# Antibody variants against Syntrophomonas wolfei NAD kinase

The target was NAD kinase (nadK) from Syntrophomonas wolfei subsp. wolfei, an enzyme that phosphorylates NAD to NADP. The site was a patch of strands and adjoining loops with charged, polar and hydrophobic side chains.

Target sequence: MKIILVNNRFKENTEKKAQEIAGQLSALNVEVIIDNGLDEPYAGTVDFIMVLGGDGTMLRAARRYGQRAIPVLGVNMGTVGFLSNIEINELAEYLPLILREEYSLEARMMLEVAVFQQQSLLTRVFCLNELLLRSNSPRMLSFALEISGQKLEPYRGDGLIVSTTTGSTAYSLSAGGPIADPQLDAFIVTPVASHIINKRPLVVSPEREISLHLLEEREAIIGIDGQIKMDFGAENRVLIKRAPHPLLMVNLKAKPFFTSIDRSLQRQ

Starting antibody Fv: VH: QVQLVESGGGVVQPGRSLRLSCTASGFTFSMLNVHWVRQAPGKGLEWVAAITYEGSNTYYAESVKGRFTISRDNSKNILFLQMDSLRLEDTAVYYCAKDRIYYSHAFYGMDVWGQGTLVTFSS VL: DIQMTQSPSSVSASVGDRVTITCRASQGIKNWLNWYQQKPGKAPKLLIWAAKLRQSGVPSRFSGSGSGSDFTLTISSLQPEDFATYYCQQDNNTPLTFGGGTKVEHK

Here is the predicted structure of the unmutated complex.
């Protein structure tokens, strides 16, 4: 059995704890690959991904490995979030179930984001929470939103968020979007500081294709999961679809979304 | 150089068929929606048809629906208009034009036009 | 189908004049209106898209305004090369439709 152990080397104690867990797994004849965020994603075949940390570390793991259809377990190391399943002090209790593959999987929709400059594909990335289009100057943006070829009234404001249901409790929520059940597949389209009175958040079928482009020359950025940033201008276009594969989140311990929602939001 | 060149116009008899072609160069044809627009002598512009960049959706003016068929060959960078059951009121210069926004299923203006090809009738 | 009505059908003007052309849609089309210029024997040229946005290479004397169903093209100081016919065209809905045109002629 081979696993990837994902941590954030800049967090106190996560690197030391990752080495301790790698030693425990090696003693059980499990091959461990450590991904601390510094190197390229491990390219070889693995059976399981264990994420040590909070929601931010899970987002990076999802972007790196979420399209490989590998089970991913979130292990909390202090701050309770939306994406961890067990606590670090419970790991020894659950290790036998992990090794025997005695767990269930919960699928979480991801976004596929393609950014173009005129005719050329610049990049394709996958994300778990959201794409943000945002002004990078004091001036408002004027931009077009298409949903499956349908042009909406031009947007004017600070930007727009296109999120998954998992991302509904992240930036989309702060911008006025609804909380969504992460078991649903949908896009949530949330305006950021819209100047247009009738622009409300939209809940959109995951089968739709969403595209964005600027109507005027302005300095803008594209943000991905709040962790990747790209310049975006009048020559650019972004296309957003449901990613080919969902993130497969491991469920070892019951963690009801609705009963935990208040505790998780209070930490924001 | 972004360029569109129409061909296939000529003199025909009413009720016959013609096939117009438009050859594209200097841009990625397969990423842009394209249109046919016509103009009768001394008259205004009339939009005729459009086809999306991948060829999945076609649209027609009511005056030509059922008689004209728009199509594209993205491997050869060619736009076609098959005109069947031609009528005298189809007399016009026919232009092809590209839309301005790449990789879209909507229309945002026709920014490059061909020189046009004339379709007329003999008695 | 959305009918586009232009007025006036023609205007006589001199170099330096301010010229205003109007376009009315039979129903709301948001900001999705384009303006074209056409000279005799030539293909049309896109001037303005999305009601107000100048196409690349178009002089700043051309401006568009309006939204909903009423739109205006303004030429702030007419130049000799601006004598032409001008068309509005909506792309809010298929079928796409043009206005009847406005001919700007030398006085």
């Amino acid at each position: 059995m081979k696993i990837i152990l994902v941590n954030n080397r800049f967090k106190e104690n996560t690197e030391k704890k990752a080495q301790e867990i790698a030693g425990q797994l090696s003693a059980l004849n499990v091959e461990v690959i450590i991904d601390n965020g510094l190197d390229e994603p491990y390219a070889g075949t693995v059976d399981f991904i264990m994420v040590l940390g909070g929601d931010g570390t899970m987002l990076r793991a999802a972007r790196r490995y979420g399209q490989r259809a590998i089970p991913v377990l979130g292990v909390n190391m202090g701050t309770v979030g939306f994406l961890s399943n067990i606590e670090i002090n419970e790991l020894a209790e659950y290790l036998p179930l992990i090794l025997r593959e005695e767990y269930s999987l919960e699928a979480r929709m991801m976004l596929e984001v393609a950014v173009f400059q005129q005719q050329s594909l610049l990049t394709r990335v996958f994300c778990l929470n959201e794409l943000l289009l945002r002004s990078n100057s004091p001036r408002m943006l004027s931009f077009a939103l298409e949903i499956s070829g349908q042009k909406l009234e031009p947007y004017r404001g600070d930007g727009l968020i296109v999120s998954t249901t998992t991302g509904s409790t992240a930036y989309s929520l702060s911008a006025g979007g609804p909380i969504a059940d992460p078991q649903l597949d949908a896009f949530i389209v949330t305006p950021v500081a819209s100047h247009i009175i009738n622009k409300r958040p939209l809940v959109v079928s995951p089968e739709r294709e969403i595209s964005l482009h600027l109507l005027e020359e302005r300095e803008a950025i594209i943000g991905i999961d709040g962790q990747i940033k790209m310049d975006f201008g009048a020559e650019n276009r972004v296309l957003i679809k449901r990613a080919p594969h969902p993130l497969l989140m491991v469920n070892l311990k019951a963690k009801p979304f609705f009963t935990s929602i208040d505790r998780s939001l209070q930490r924001q | 150089q972004v360029q569109l060149v129409e061909s296939g116009g000529g003199v025909v008899q009413p009720g016959r068929s013609l096939r117009l072609s438009c050859t594209a160069s200097g841009f990625t044809f397969s990423m842009l929606n394209v249109h046919w627009v016509r103009q009768a002598p001394g008259k205004g512009l009339e939009w005729v048809a459009a086809i999306t960049y991948e060829g999945s959706n076609t649209y027609y003016a009511e005056s030509v629906k059922g008689r004209f068929t728009i199509s594209r060959d993205n491997s050869k960078n060619i736009l076609f208009l098959q005109m069947d059951s031609l009528r005298l009121e189809d007399t016009a210069v026919y232009y092809c034009a590209k839309d301005r926004i790449y990789y879209s299923h909507a229309f945002y203006g026709m920014d490059v036009w061909g020189q046009g090809t004339l379709v007329t009738f003999s008695s | 189908d959305i009918q586009m009505t232009q007025s006036p059908s023609s205007v006589s003007a001199s170099v330096g004049d301010r010229v205003t052309i109007t376009c009315r849609a039979s129903q709301g089309i948001k900001n999705w209106l384009n303006w074209y210029q056409q000279k005799p024997g030539k293909a049309p040229k896109l001037l303005i898209w999305a009601a107000k946005l100048r196409q690349s290479g178009v002089p700043s004397r051309f401006s568009g305004s309006g939204s909903g169903s009423d739109f205006t093209l303004t030429i702030s100081s007419l130049q000799p090369e601006d004598f032409a016919t001008y068309y509005c065209q909506q792309d809010n809905n298929t079928p796409l439709t043009f206005g009847g045109g406005t001919k700007v002629e030398h006085k």

Numbering is sequential along each chain shown. Residues marked heavy or light belong to the binder, and all others to the target. Every structure and outcome came from computational prediction, and none was confirmed by experiment. Each trial was made on, and compared with, the incumbent, meaning the best design up to that point.

## CDR-H3 and CDR-L2 at target K151 and L215

Trial 1 changed A to Q at heavy position 106, in CDR-H3, where alanine rested against target E146 and K151. Predicted affinity fell sharply relative to the starting design, which remained the incumbent. The variant could not be placed reliably on the target. Glutamine may have been too long for a space that fitted a methyl group.

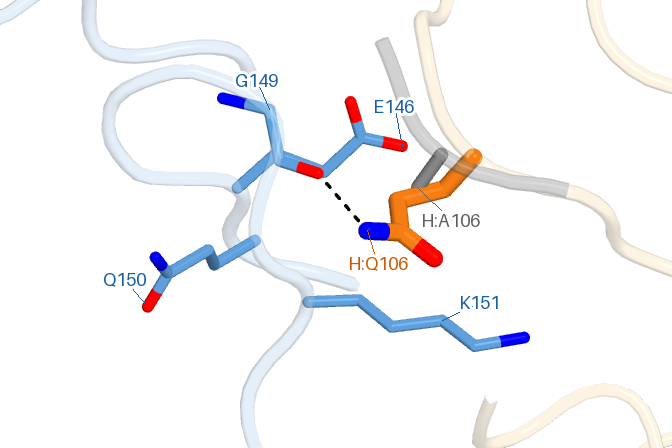
A to Q at heavy position 106, with the old side chain in gray, the new one in orange, and target E146, G149, Q150 and K151 in blue. Each close-up shows one of several predicted models, with close polar atoms joined by dashes; the text counts only contacts that most of the models share.

Trial 2 changed L to M at light position 53, in CDR-L2, where leucine lay against target L215. The change was predicted to make binding far worse and was dropped. No dependable binding arrangement emerged. Methionine is also hydrophobic, so its shape or greater flexibility was perhaps responsible.

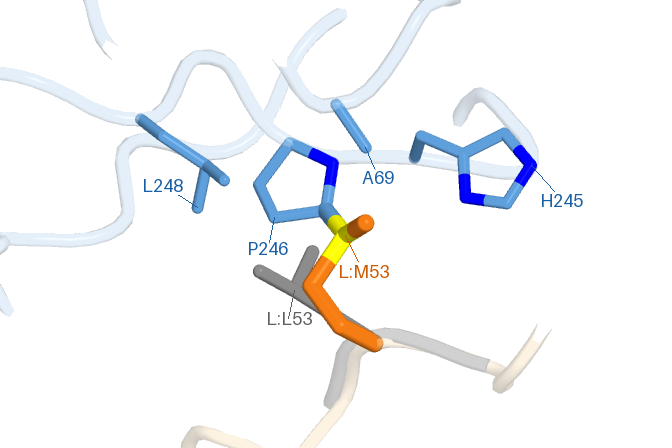
L to M at light position 53, with the old binder overlaid on the new pose, near target A69, H245, P246 and L248.

Trial 3 changed L to F at light position 53, replacing the same leucine beside target L215. This variant was expected to bind far more tightly and became the incumbent. Phenylalanine kept the L215 contact and reached E216, suggesting that a broad, rigid ring covered this patch better. Elsewhere, heavy I101 met target R237 and light K52 approached the like-charged R156, while heavy T28 lost its hydrogen bonds to Q119 and heavy Y108 its packing against E146.

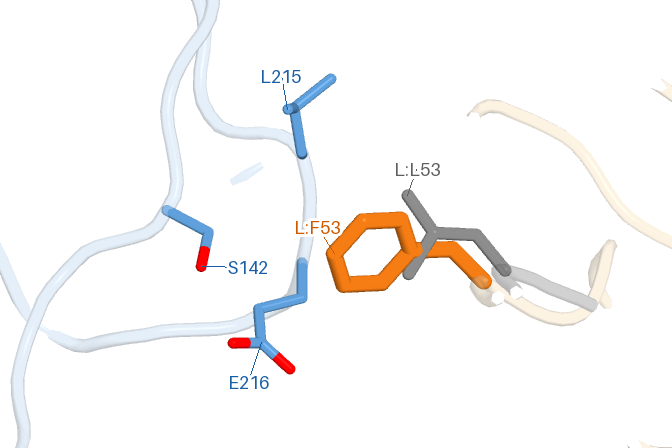
L to F at light position 53, with target S142, L215 and E216.

## CDR-H3 around target E146 and H213

Trial 4 changed Y to Q at heavy position 108, whose tyrosine hydrogen-bonded to target E146 and leaned on K151 and H213. With glutamine in place, modelled binding was far worse, and tyrosine stayed. The variant's placement was uncertain. Glutamine can form hydrogen bonds, but probably lacked the reach and flat surface of the ring.

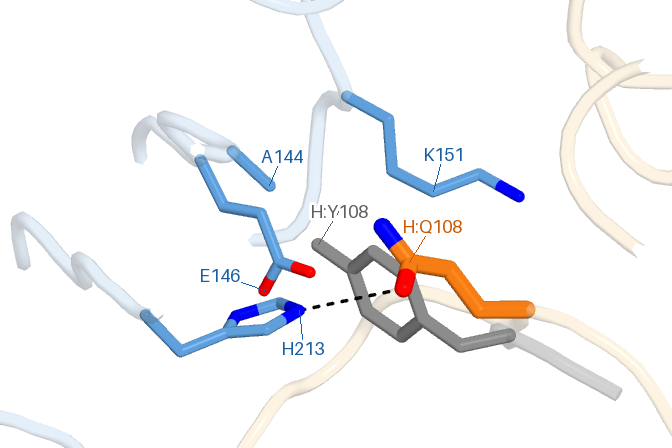
Y to Q at heavy position 108, with target A144, E146, K151 and H213.

Trial 5 changed A to V at heavy position 106, where the incumbent's alanine touched target E146, G149 and K151. Computed affinity dropped steeply, and the change was not kept. There was no reliable complex to inspect. Since nonpolar valine fared badly, as glutamine had, crowding seemed a likelier cause than polarity.

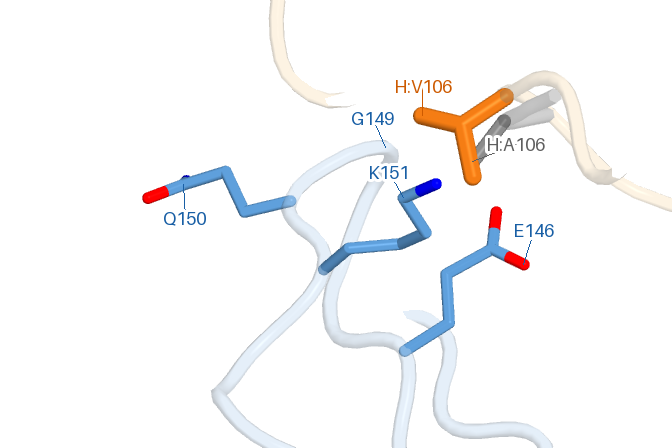
A to V at heavy position 106, with target E146, G149, Q150 and K151.

Trial 6 changed A to G at heavy position 106, removing the methyl group beside those same target residues. The prediction was for much weaker binding, so alanine remained. Again the binder had no well-defined position. Glycine gives up packing and loosens the backbone, and together the substitutions here suggested a close fit for alanine.

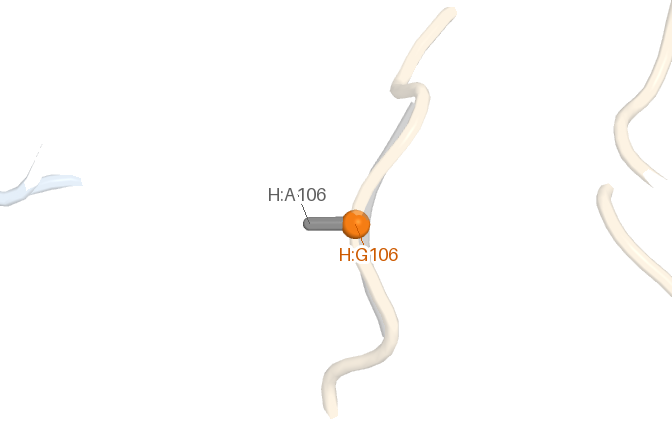
A to G at heavy position 106, with the old binder overlaid on the new pose and no target residue near enough to draw.

Trial 7 changed I to W at heavy position 101, where isoleucine sat against target H213 and R237. The variant was expected to bind about as tightly as the incumbent and was not adopted. Tryptophan still touched H213, added a hydrogen bond to it, and traded R237 for N236. Neighbouring heavy Y102 gained hydrogen bonds to the backbone of Q118 and E235, but lost its Q119 packing and its own backbone's bond to R237. Gains and losses apparently cancelled.

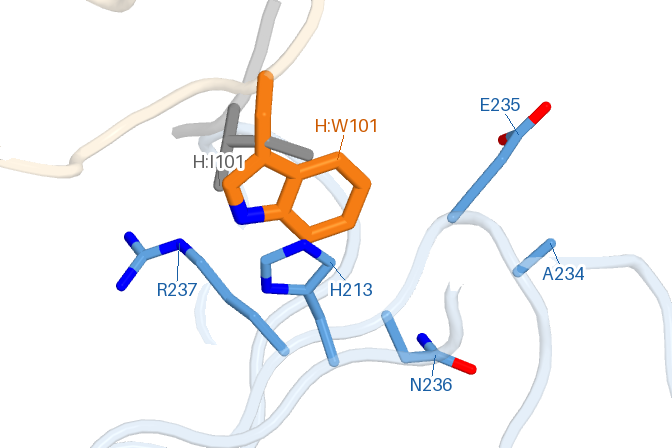
I to W at heavy position 101, with target H213, A234, E235, N236 and R237.

## The light chain at target K151 and L215

Trial 8 changed D to N at light position 91, in CDR-L3, where aspartate made a salt bridge and a backbone hydrogen bond with target K151. With asparagine there, predicted binding was far poorer, and the incumbent stood. No trustworthy pose was obtained. Asparagine has nearly the same shape but no charge, which pointed to the salt bridge as the important feature.

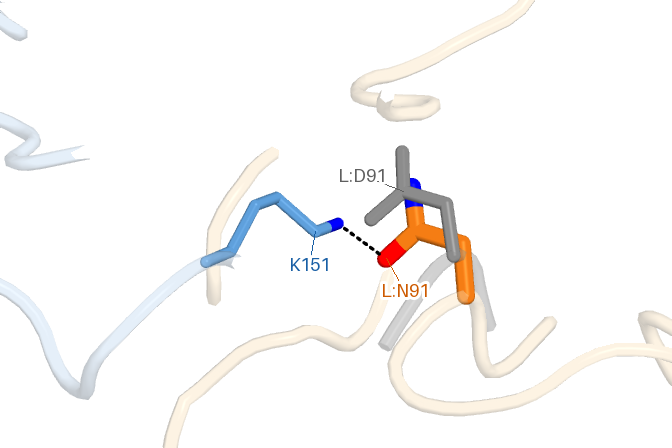
D to N at light position 91, with target K151.

Trial 9 changed W to F at light position 49, a framework position in contact with target L215. Predicted affinity increased, and the change was carried forward alongside light F53. Phenylalanine touched L215 just as tryptophan had, so the contacts did not explain the gain. The smaller ring may simply have fitted more easily.

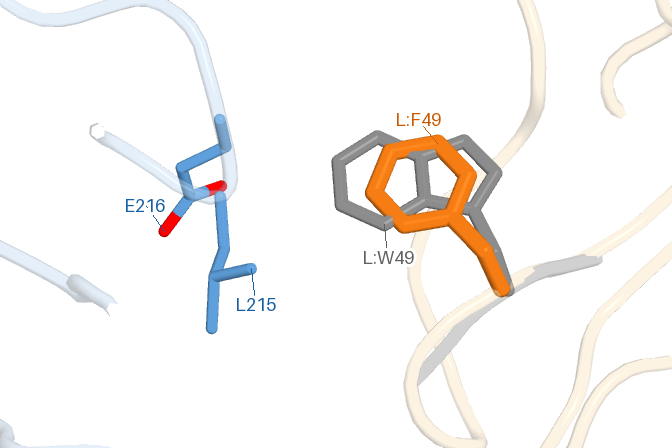
W to F at light position 49, with target L215 and E216.

## The heavy chain at target R237, Q119 and E146

Trial 10 changed I to H at heavy position 101, again replacing the isoleucine against target H213 and R237. The change made modelled binding far worse and was discarded. Histidine kept both contacts and hydrogen-bonded to H213. However, heavy Y103 exchanged its backbone hydrogen bond to R237 for packing, and heavy A106 lost contact with E146 and G149. The small polar ring may have seated CDR-H3 less well than the more hydrophobic isoleucine or tryptophan.

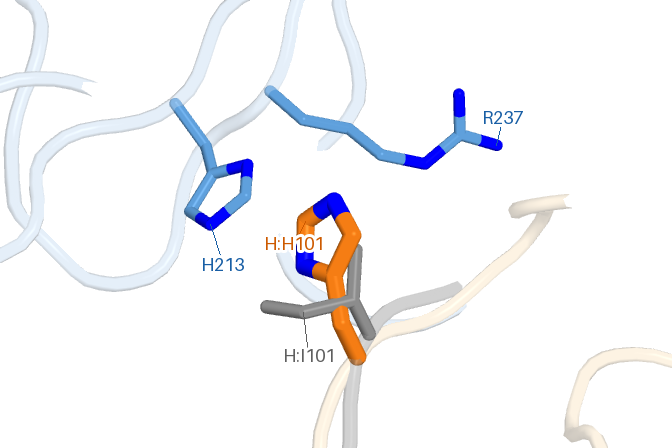
I to H at heavy position 101, with target H213 and R237.

Trial 11 changed M to S at heavy position 31 and L to F at heavy position 32, both in CDR-H1. The methionine lay against target Q119, whereas the leucine had no consistent target contact. The variant was expected to bind more tightly, and both changes entered the incumbent. Both new residues touched Q119, while heavy T28 lost its packing there. Heavy Y102 gained contact with F116 and hydrogen bonds to the backbone of Q118 and E235. The pair plausibly improved the fit around this target loop, although neither change could be credited alone.

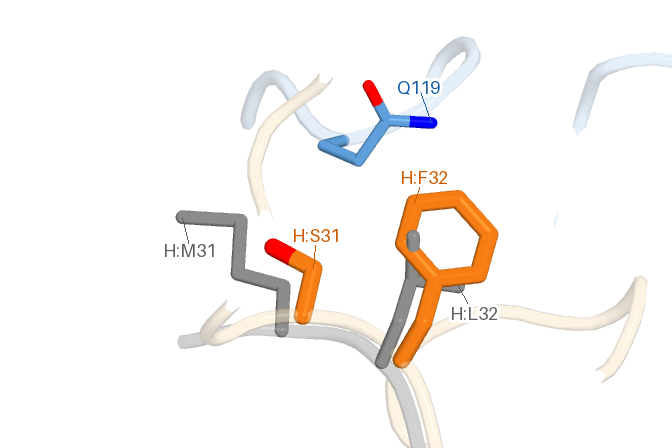
M to S at heavy position 31 and L to F at heavy position 32, with target Q119.

Trial 12 changed T to N at heavy position 28 and I to N at heavy position 101. The CDR-H1 threonine only grazed target Q119, and the isoleucine rested on H213 and R237. With both asparagines in place, predicted binding was worse, and neither was kept. Heavy N28 stayed marginal. Heavy N101 touched and hydrogen-bonded to R237 but left H213, and the backbones of heavy Y102 and Y103 lost their bonds to R237. Reduced hydrophobic packing at position 101 was a possible cause, but the trial did not separate the changes.

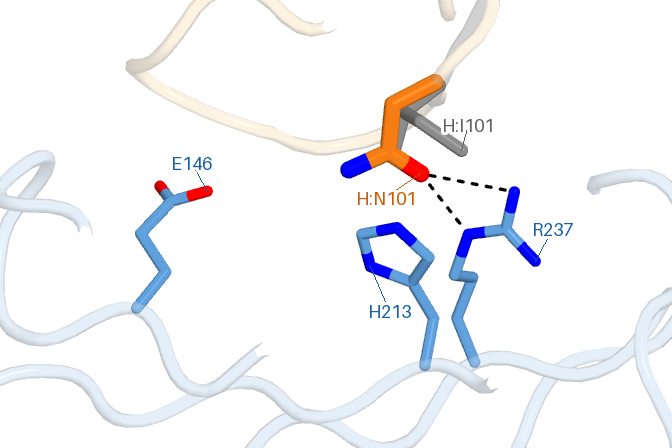
I to N at heavy position 101, with target E146, H213 and R237.

Trial 13 changed S to D at heavy position 104, in CDR-H3, where serine hydrogen-bonded to target E146. Computed affinity decreased greatly, and serine was retained. Aspartate found a hydrogen bond to S211 but put its negative charge against E146. Hydrogen bonds from heavy Y102 to R237 and from heavy Y103 to the Q119 backbone also disappeared. Charge repulsion probably disturbed the loop.

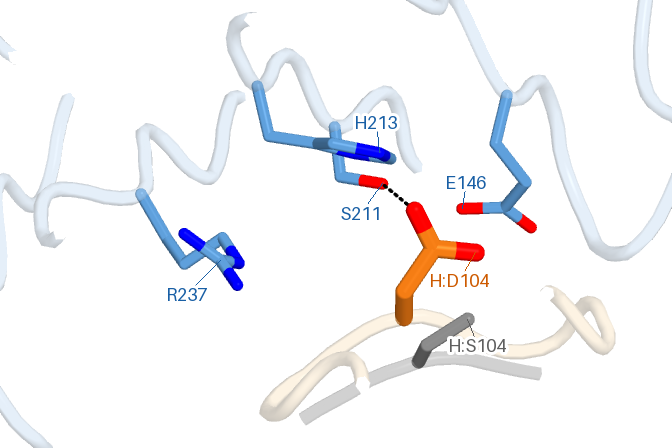
S to D at heavy position 104, with target E146, S211, H213 and R237.

Trial 14 changed Y to L at heavy position 102. This CDR-H3 tyrosine lay against target F116, Q118, Q119 and R237 and hydrogen-bonded to the backbone of Q118, E235 and R237. The change was predicted to weaken binding and was not kept. Leucine preserved most of the packing and its own backbone's bond to R237, but lost Q119 and the bonds to the target backbone. Heavy S31 and Y103 also left Q119, although heavy T28 engaged it again. Hydrophobic bulk alone apparently could not replace a ring bearing a hydroxyl.

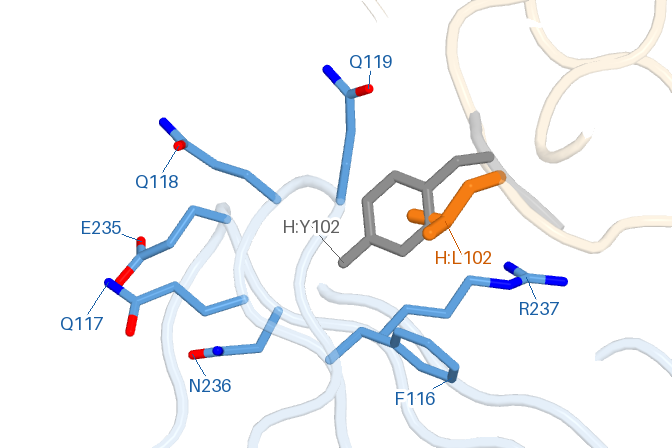
Y to L at heavy position 102, with target residues including F116, Q118, Q119, E235 and R237.

## The whole interface

The best design was the variant from trial 11, which was predicted to bind far better than the start. It carried L to F at light position 53, W to F at light position 49, M to S at heavy position 31 and L to F at heavy position 32.

Final antibody Fv: VH: QVQLVESGGGVVQPGRSLRLSCTASGFTFSSFNVHWVRQAPGKGLEWVAAITYEGSNTYYAESVKGRFTISRDNSKNILFLQMDSLRLEDTAVYYCAKDRIYYSHAFYGMDVWGQGTLVTFSS VL: DIQMTQSPSSVSASVGDRVTITCRASQGIKNWLNWYQQKPGKAPKLLIFAAKFRQSGVPSRFSGSGSGSDFTLTISSLQPEDFATYYCQQDNNTPLTFGGGTKVEHK

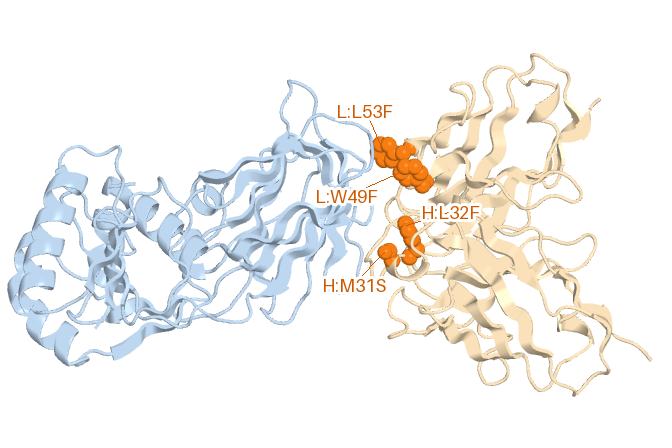
The final complex, with the target in pale blue, the binder in pale orange and the side chains that differ from the start as orange spheres.

Around target E146 and K151, the predictions favored a precise match: serine at heavy 104 as a hydrogen-bond donor, alanine at heavy 106 for close packing, tyrosine at heavy 108 for both roles, and a negative charge at light 91. Over target L215, they favored phenylalanine at light 49 and 53. Toward H213, R237 and Q119, they favored a hydrophobic residue at heavy 101, with isoleucine and tryptophan about equal, tyrosine at heavy 102, and serine with phenylalanine as a pair at heavy 31 and 32.

The predictions argued against an acid facing E146, neutralizing the partner of K151, enlarging or shrinking heavy A106, methionine at light 53, and giving up the rings at heavy 102 and 108. They also disfavored variants that gained a side-chain hydrogen bond while losing the backbone bonding of CDR-H3 to target R237 through histidine or asparagine at heavy 101, the latter tested only in a pair, or aspartate at heavy 104.